The surface this binder covers is built from two helical stretches and the loops around them, mixing small side chains such as alanine, threonine and proline with amides and charged groups. It belongs to a dinitrogenase iron-molybdenum cofactor biosynthesis domain-containing protein from Thermotogota.

Target sequence: MARVAIPSVGKDLSSMVSDRFARAEYFIIYDTESGNVEVVENTIADAHGTGPKVVQSLVSKGVEYLIASNVGRNAFETLKAAGVKVYRFEGGTVQEAIDAFSEGRLEELTTFTREG

The starting design is a 67-residue minibinder: NPKKRKLTPAEKAEKRLLLVFYLIALMTLERVEKEIEENGEPKDEDSNAPDLIEWAKEVYEQIKALQ

This is the structural model for those sequences.
């Protein structure tokens, strides 16, 4: 099992999934094996607003999956090159996204969702 | 000098991924610069050339630390 990143507007699993990937305030990293949750403040959004750098940061934390509502072209190409699989979730909380992912209810994205 | 020490398997995997990131940075920069020339701005709202250049430099330095 693996670590899953979810862009979030807040620190809690009850927080809404952010509609932005690289500019999300937080990433919640869920470890599917242990059930542990790590909350990461996205300091890159303030100083270095590039999707690829955010991807590198998440990969360095062992992230293998991303659950997101939107991913730009540059970020998506970097995720794909790093072997991170992306699943689409929109309109709910981080907990709801995790539940849907765990139950196999999310569809994998094979391309970016916004023209960079 | 860390440039010549033996790398662990994990460090070798890290170096290979960093090389992929470096290539991605260069290819993305070329595309973003063309988009700026054609449209006056990049299409990807989350990326711009100065930030990508800085990231490429950071990745390059990380690669050097593992040689």
């Amino acid at each position: 099992m693996a670590r899953v990143a979810i862009p979030s507007v807040g620190k809690d699993l009850s927080s809404m999934v952010s509609d932005r990937f690289a500019r999300a305030e937080y990433f919640i990293i869920y470890d599917t094996e242990s059930g542990n949750v790590e909350v990461v403040e996205n300091t890159i959004a303030d100083a270095h607003g590039t999707g690829p750098k955010v991807v590198q940061s998440l990969v360095s934390k062992g992230v293998e999956y991303l659950i997101a509502s939107n991913v730009g072209r540059n970020a998506f190409e970097t995720l794909k090159a790093a072997g991170v699989k992306v699943y689409r979730f929109e309109g709910g909380t981080v907990q709801e996204a995790i539940d849907a992912f765990s139950e196999g209810r999310l569809e994998e994205l094979t391309t970016f969702t916004r023209e960079g | 000098n860390p440039k010549k020490r033996k790398l662990t398997p994990a460090e070798k995997a890290e170096k290979r991924l960093l090389l992929v990131f470096y290539l991605i940075a260069l290819m993305t920069l070329e595309r973003v610069e063309k988009e700026i020339e054609e449209n006056g701005e990049p299409k990807d709202e989350d990326s711009n050339a100065p930030d990508l250049i800085e990231w490429a430099k950071e990745v390059y330095e990380q690669i050097k630390a593992l040689q």

The binder meets the target with two helices and the loop between them. Each step makes one or more swaps in the binder, always starting from the best design so far. All structures and effects on binding here come from computation, not from experiments.

The first step is Phe21→Gln, in the first helix, where the phenylalanine rests against the target's Gln56, Thr78 and Ala82. The swap is predicted to be strongly deleterious. The model no longer places the binder with confidence, probably because a polar amide is a poor substitute for a broad, nonpolar ring.

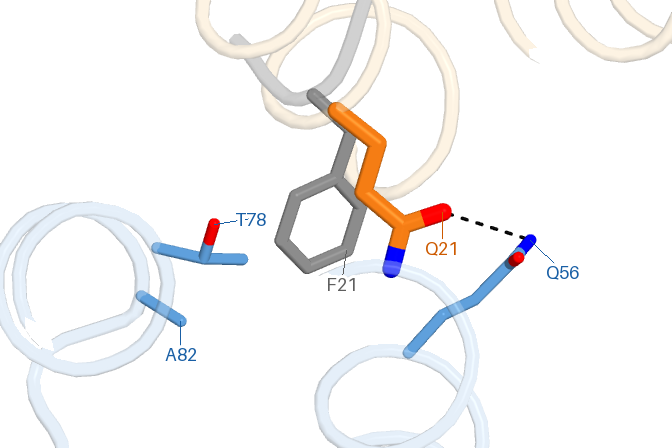
Phe21→Gln beside target Gln56, Thr78 and Ala82, with the old side chain gray, the new one orange and the target's residues blue. Each close-up shows one of several predicted models, with close polar atoms joined by dashes; the text goes by what most predictions agree on, which may be fewer bonds.

Trp55→Leu changes a second-helix residue that lies against the target's Pro52 and Lys53 and hydrogen-bonds to its Gln56. The modelled interaction gets much weaker, and no reliable arrangement emerges. Leucine is still hydrophobic, but it lacks the indole's flat face and hydrogen-bond donor, and either may matter.

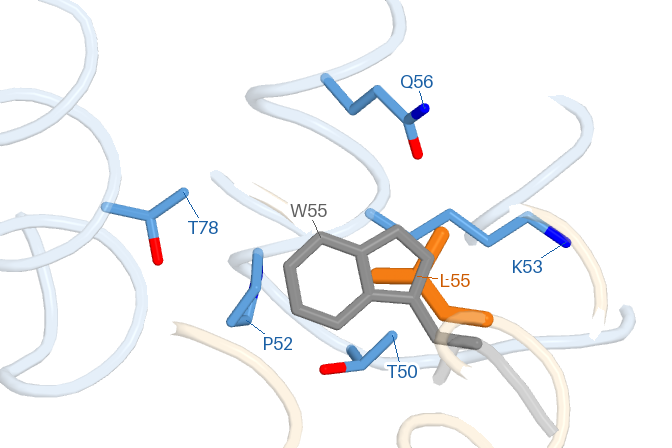
Trp55→Leu, laid onto the earlier design's pose, with target Pro52, Lys53 and Gln56.

Nearby, Leu52→His replaces a side chain that only grazes target Thr50 and Pro52. By the model, this variant is less likely to bind, and its placement is uncertain. Such light contacts hardly explain the loss, though the leucine may help support the binder's own fold.

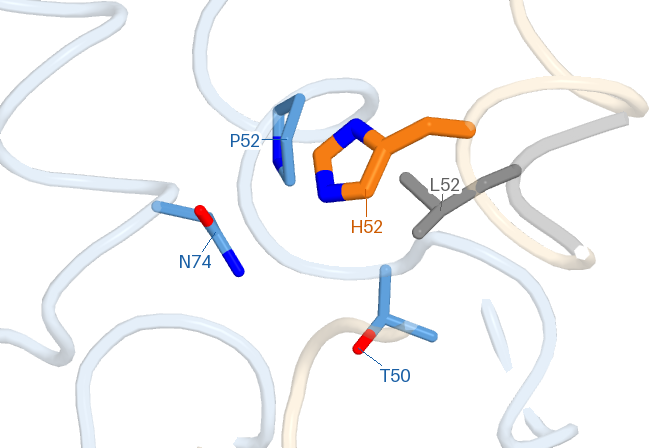
Leu52→His near target Thr50, Pro52 and Asn74.

Phe21→Met/Lys43→His alters both the ring lying on target Gln56, Thr78 and Ala82 and a loop lysine with no lasting partner. The pair is predicted to be highly deleterious, leaving no dependable model of the complex. Flexible methionine may fill the ring's space poorly, but its effect cannot be separated from the histidine's.

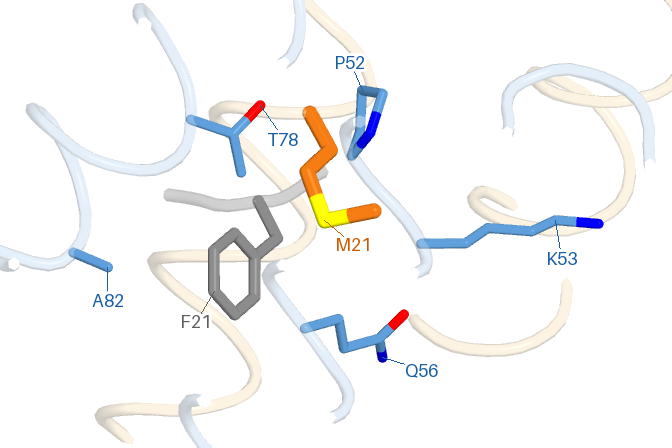
Phe21→Met with target Gln56, Thr78 and Ala82.

Leu17→Ile reshapes a first-helix side chain that touches target Ala82. The prediction is neutral. Isoleucine makes no consistent contact, which suggests that this bit of packing contributes little, and the leucine stays.

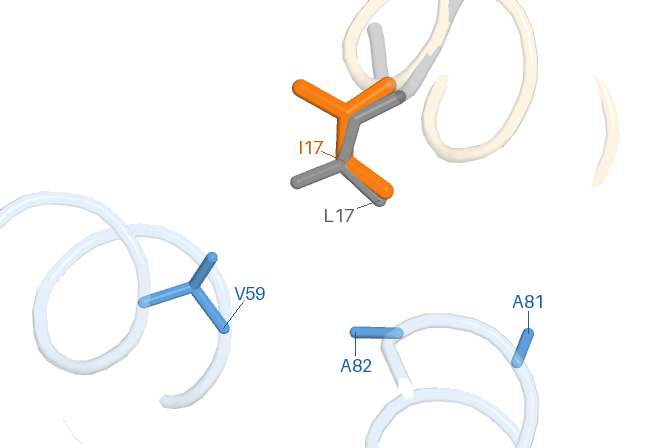
Leu17→Ile near target Val59, Ala81 and Ala82.

In Val20→Phe/Asp46→Gly, the first-helix valine starts out brushing target Ala81, and the loop aspartate sits against target Ala22. The modelled interaction holds about level, so neither swap is kept. The new ring lies on the target's Ala81 and Ala82, while the glycine just reaches its Glu115. Binder Leu17 and Phe21 lose their hold on that same Ala82, so packing may simply have been redistributed.

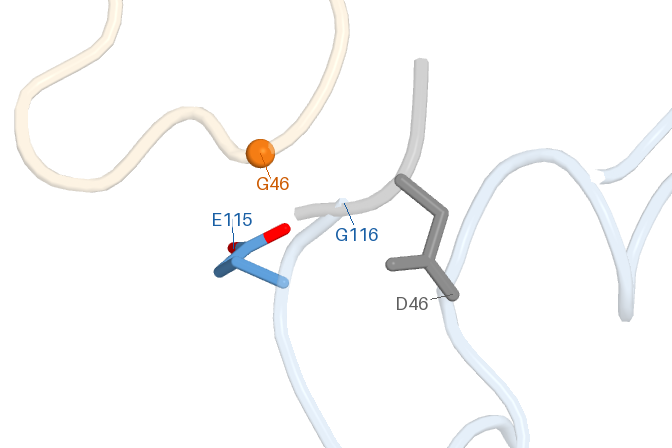
Asp46→Gly near target Glu115 and Gly116, with the old binder laid onto the new pose.

Arg31→Trp replaces a first-helix arginine that hydrogen-bonds to target Asn74 and leans on target Arg73 despite their shared positive charge. The modelled interaction gets weaker. Tryptophan keeps the packing but drops the hydrogen bond, and binder Asp44 loses its bond to the Asn74 backbone. Those polar links seem to be worth more than relief from the repulsion.

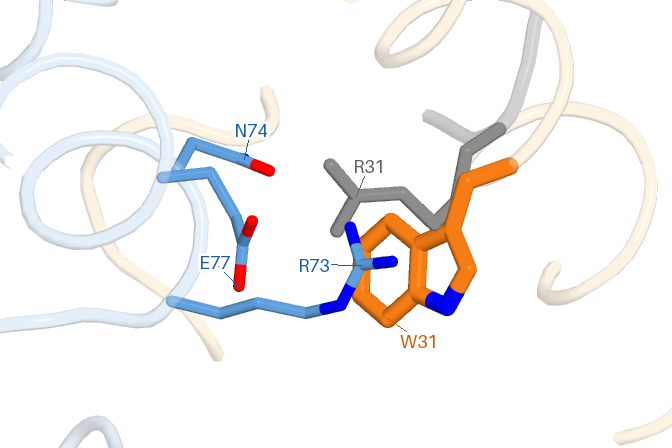
Arg31→Trp with target Arg73, Asn74 and Glu77.

Phe21→Leu/Asp44→Val changes the ring over target Gln56, Thr78 and Ala82, along with a loop aspartate that hydrogen-bonds to the side chain and backbone of target Asn74. The model finds this design far less likely to bind and cannot settle on a position for it. Leucine offers less surface and valine's side chain cannot hydrogen-bond, so either could be responsible.

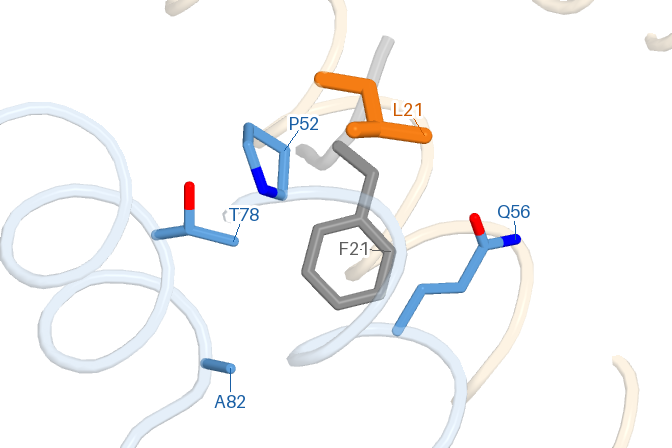
Phe21→Leu beside target Pro52, Gln56, Thr78 and Ala82.

On the second helix, Gln62→His exchanges an amide that hydrogen-bonds to target Gln56. This is predicted to be deleterious, and the binding geometry becomes doubtful. A shorter, stiffer histidine may be unable to reproduce the bond.

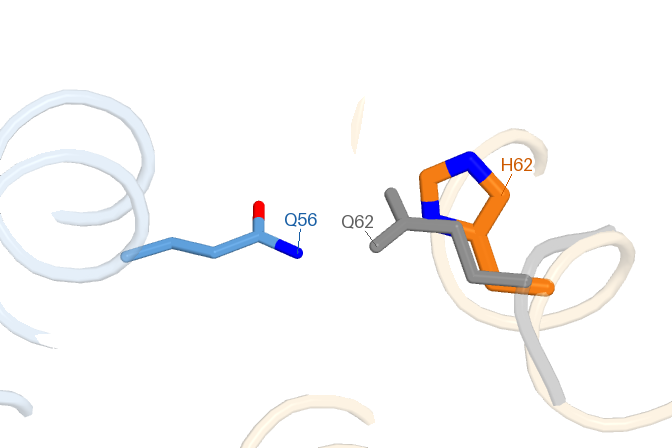
Gln62→His and target Gln56.

Thr28→Gln lengthens a first-helix residue that rests on target Asn74. The modelled interaction gets stronger, making this the best design so far. Glutamine keeps that packing and hydrogen-bonds to the target's Asn74 backbone, Glu77 and Thr78, so its extra reach probably finds partners that threonine cannot. Binder Ser47 also settles against target Asn74, and binder Trp55 against target Thr50.

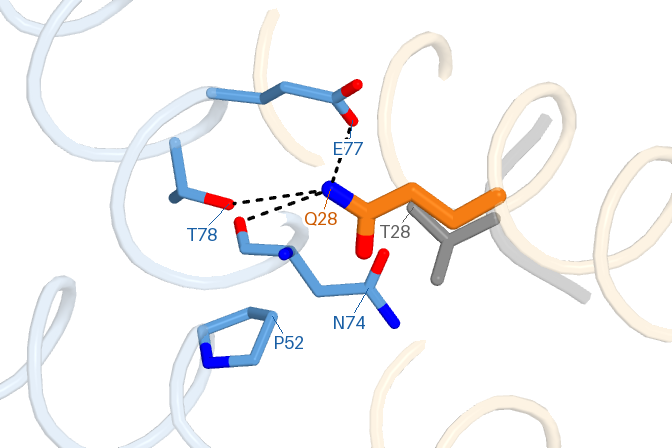
Thr28→Gln with target Asn74, Glu77 and Thr78.

With Gln28 in the binder, Lys43→Leu changes the loop lysine that has no regular target contact. The design is about as likely to bind as before, by the model, and the swap is dropped. Leucine only skims target Arg73, Glu115 and Gly116, apparently too lightly to matter.

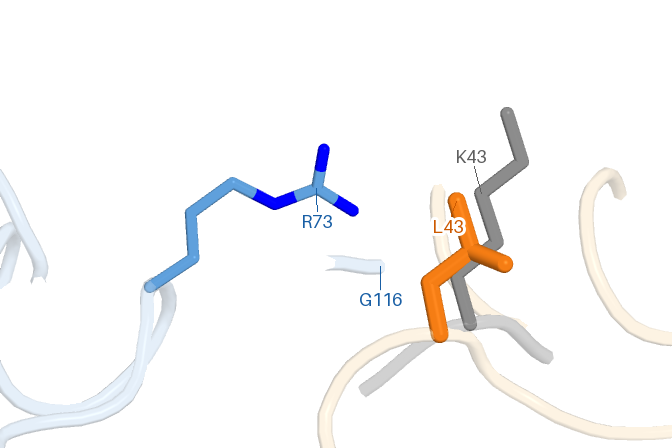
Lys43→Leu near target Arg73 and Gly116.

Leu17→Ile/Ser47→Glu involves the leucine on target Ala82 and a loop serine that hydrogen-bonds to target Thr50 and Asn74. The combination is predicted to be neutral and is not carried forward. Isoleucine keeps the alanine contact here, while glutamate bonds to the target's Gly51 backbone and Asn74 and lies against its Pro52. The first helix gains some packing, but binder Asp44 loses its bond to the target backbone and binder Trp55 leaves target Thr50, so gains and losses may cancel.

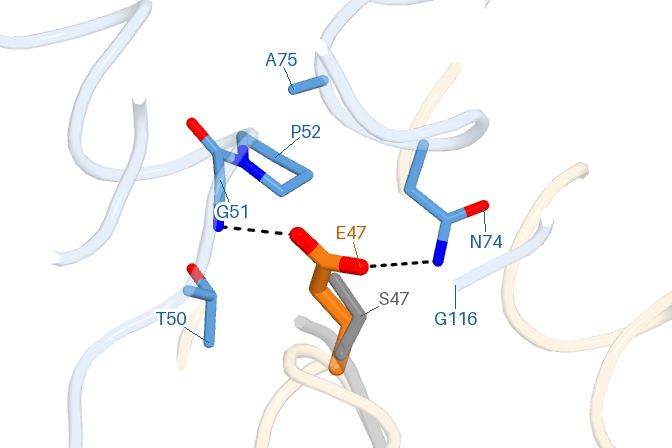
Ser47→Glu among target Thr50, Gly51, Pro52 and Asn74.

Next comes Arg31→Gln/Ser47→Gly. Both old residues hydrogen-bond to target Asn74; the arginine now also forms a salt bridge with target Glu77, and the serine bonds to target Thr50. The modelled interaction weakens sharply, with no trustworthy structure to inspect. Losing the salt bridge, loosening the loop with glycine, or both could account for it.

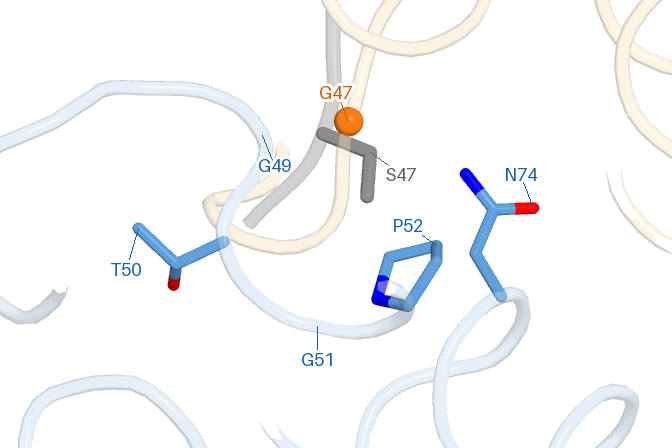
Ser47→Gly near target Thr50, Gly51, Pro52 and Asn74.

Gln62→Thr returns to the glutamine that hydrogen-bonds to target Gln56. By the model, binding becomes less likely. Threonine finds no steady partner, and binder Ser47 and Trp55 lose their contacts with target Thr50. Together with the histidine result, this suggests that the position needs glutamine's reach.

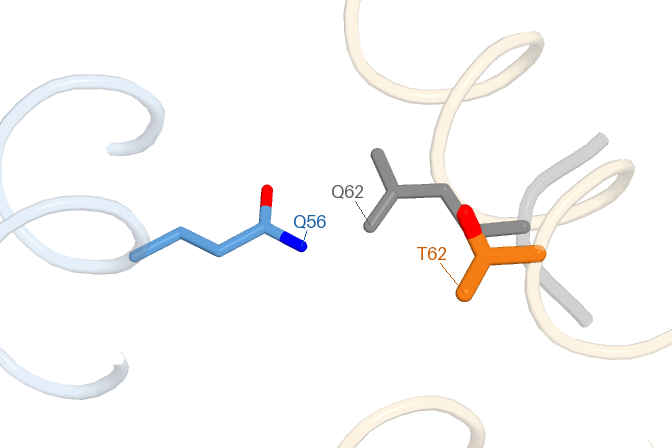
Gln62→Thr and target Gln56.

Arg31→Tyr/Asp44→Glu replaces the arginine that meets target Arg73, Asn74 and Glu77, plus the aspartate bonded to that asparagine's backbone. The predicted effect is severely deleterious, and the binder's position is left unresolved. Tyrosine cannot form the salt bridge, and glutamate may overshoot the aspartate's site, but this step does not tell the two apart.

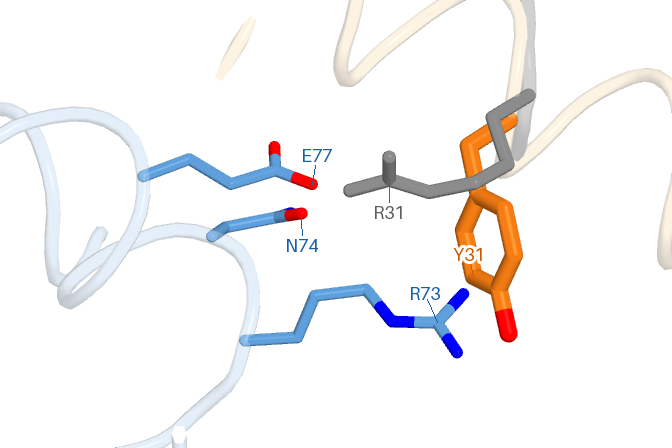
Arg31→Tyr, laid onto the earlier design's pose, with target Arg73, Asn74 and Glu77.

Ile24→Leu/Ser47→Ala changes a first-helix isoleucine lying on target Ala81 and the serine bonded to target Thr50 and Asn74. The pair is predicted to be beneficial, and both swaps join the best design so far. Leucine lightly touches the target's Glu77, Thr78 and Ala81, and alanine just reaches its Asn74. Binder Gln28 loses its bond to target Thr78, and binder Trp55 its contact with target Thr50. These contacts do not explain the gain, and neither swap can be credited alone.

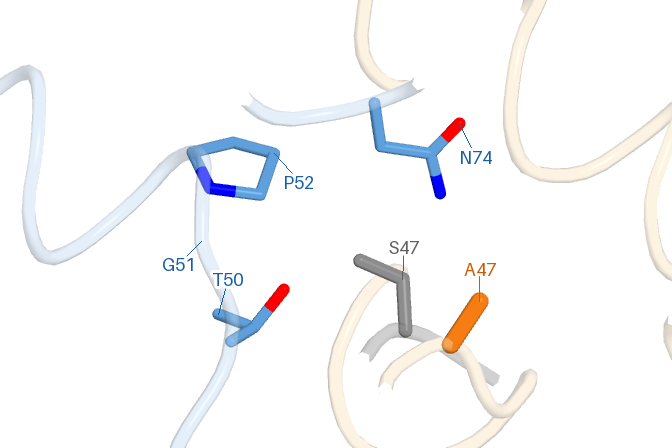
Ser47→Ala beside target Thr50, Gly51, Pro52 and Asn74.

Ala49→Pro falls early in the second helix, at a residue with no lasting target contact. The modelled interaction is essentially unchanged, so alanine stays. Proline makes no steady contact either and is probably tolerated because helix starts often accept it. Binder Lys43 now rests on target Glu115, while binder Glu35 brings a like charge near that residue.

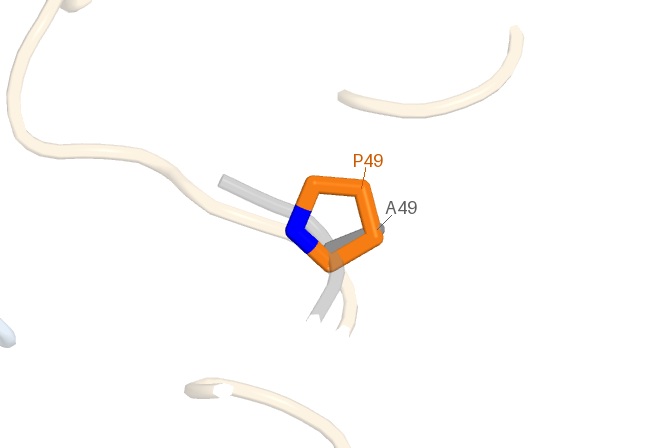
Ala49→Pro, with no target residue close enough to be drawn.

Lys3→Ser/Lys43→Leu replaces two loop lysines, the first without a target partner and the second grazing target Glu115. The model predicts a neutral effect, and neither is kept. Serine stays free of the target, leucine brushes target Arg73 and Glu115, and binder Glu35 gains a salt bridge to that arginine. Both swapped positions appear peripheral.

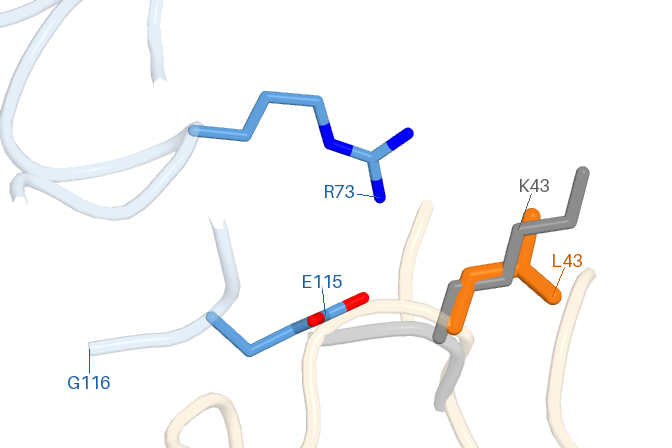
Lys43→Leu near target Arg73, Glu115 and Gly116.

The best design overall carries Ile24→Leu/Thr28→Gln/Ser47→Ala. By the model, it is far more likely to bind than the starting design, and its interface is confidently predicted.

Final sequence: NPKKRKLTPAEKAEKRLLLVFYLLALMQLERVEKEIEENGEPKDEDANAPDLIEWAKEVYEQIKALQ

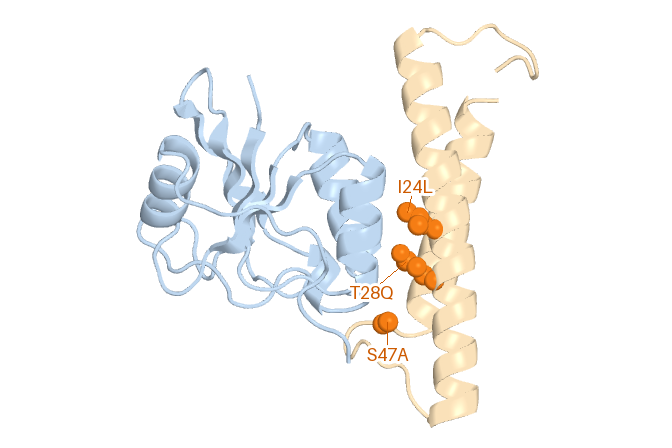
The final complex, with the target pale blue, the binder pale orange and the side chains that differ from the start as orange spheres.

For this target, the predictions favor aromatic packing with polar side chains around it. Binder Trp55 covers target Pro52, Lys53 and Thr78 and bonds to target Gln56, while binder Phe21 covers target Gln56, Thr78 and Ala82. Long polar residues suit the neighboring sites: binder Gln28 and Arg31 engage target Asn74 and Glu77, and binder Gln62 reaches target Gln56. The binder's Glu45, Asp46 and Glu58 pair with the target's Arg114, Arg23 and Lys53, respectively, though no step isolates their value.

Binder Leu24 and Ala47 are favored as a pair, while the swaps at positions 3, 17, 20 and 49, and leucine at 43, bring no clear predicted gain. The predictions argue against shrinking Trp55, shortening Gln62, putting histidine at 52 or placing an aromatic ring at 31. They also favor keeping Phe21 and, more tentatively, Asp44, which is only ever changed alongside another residue.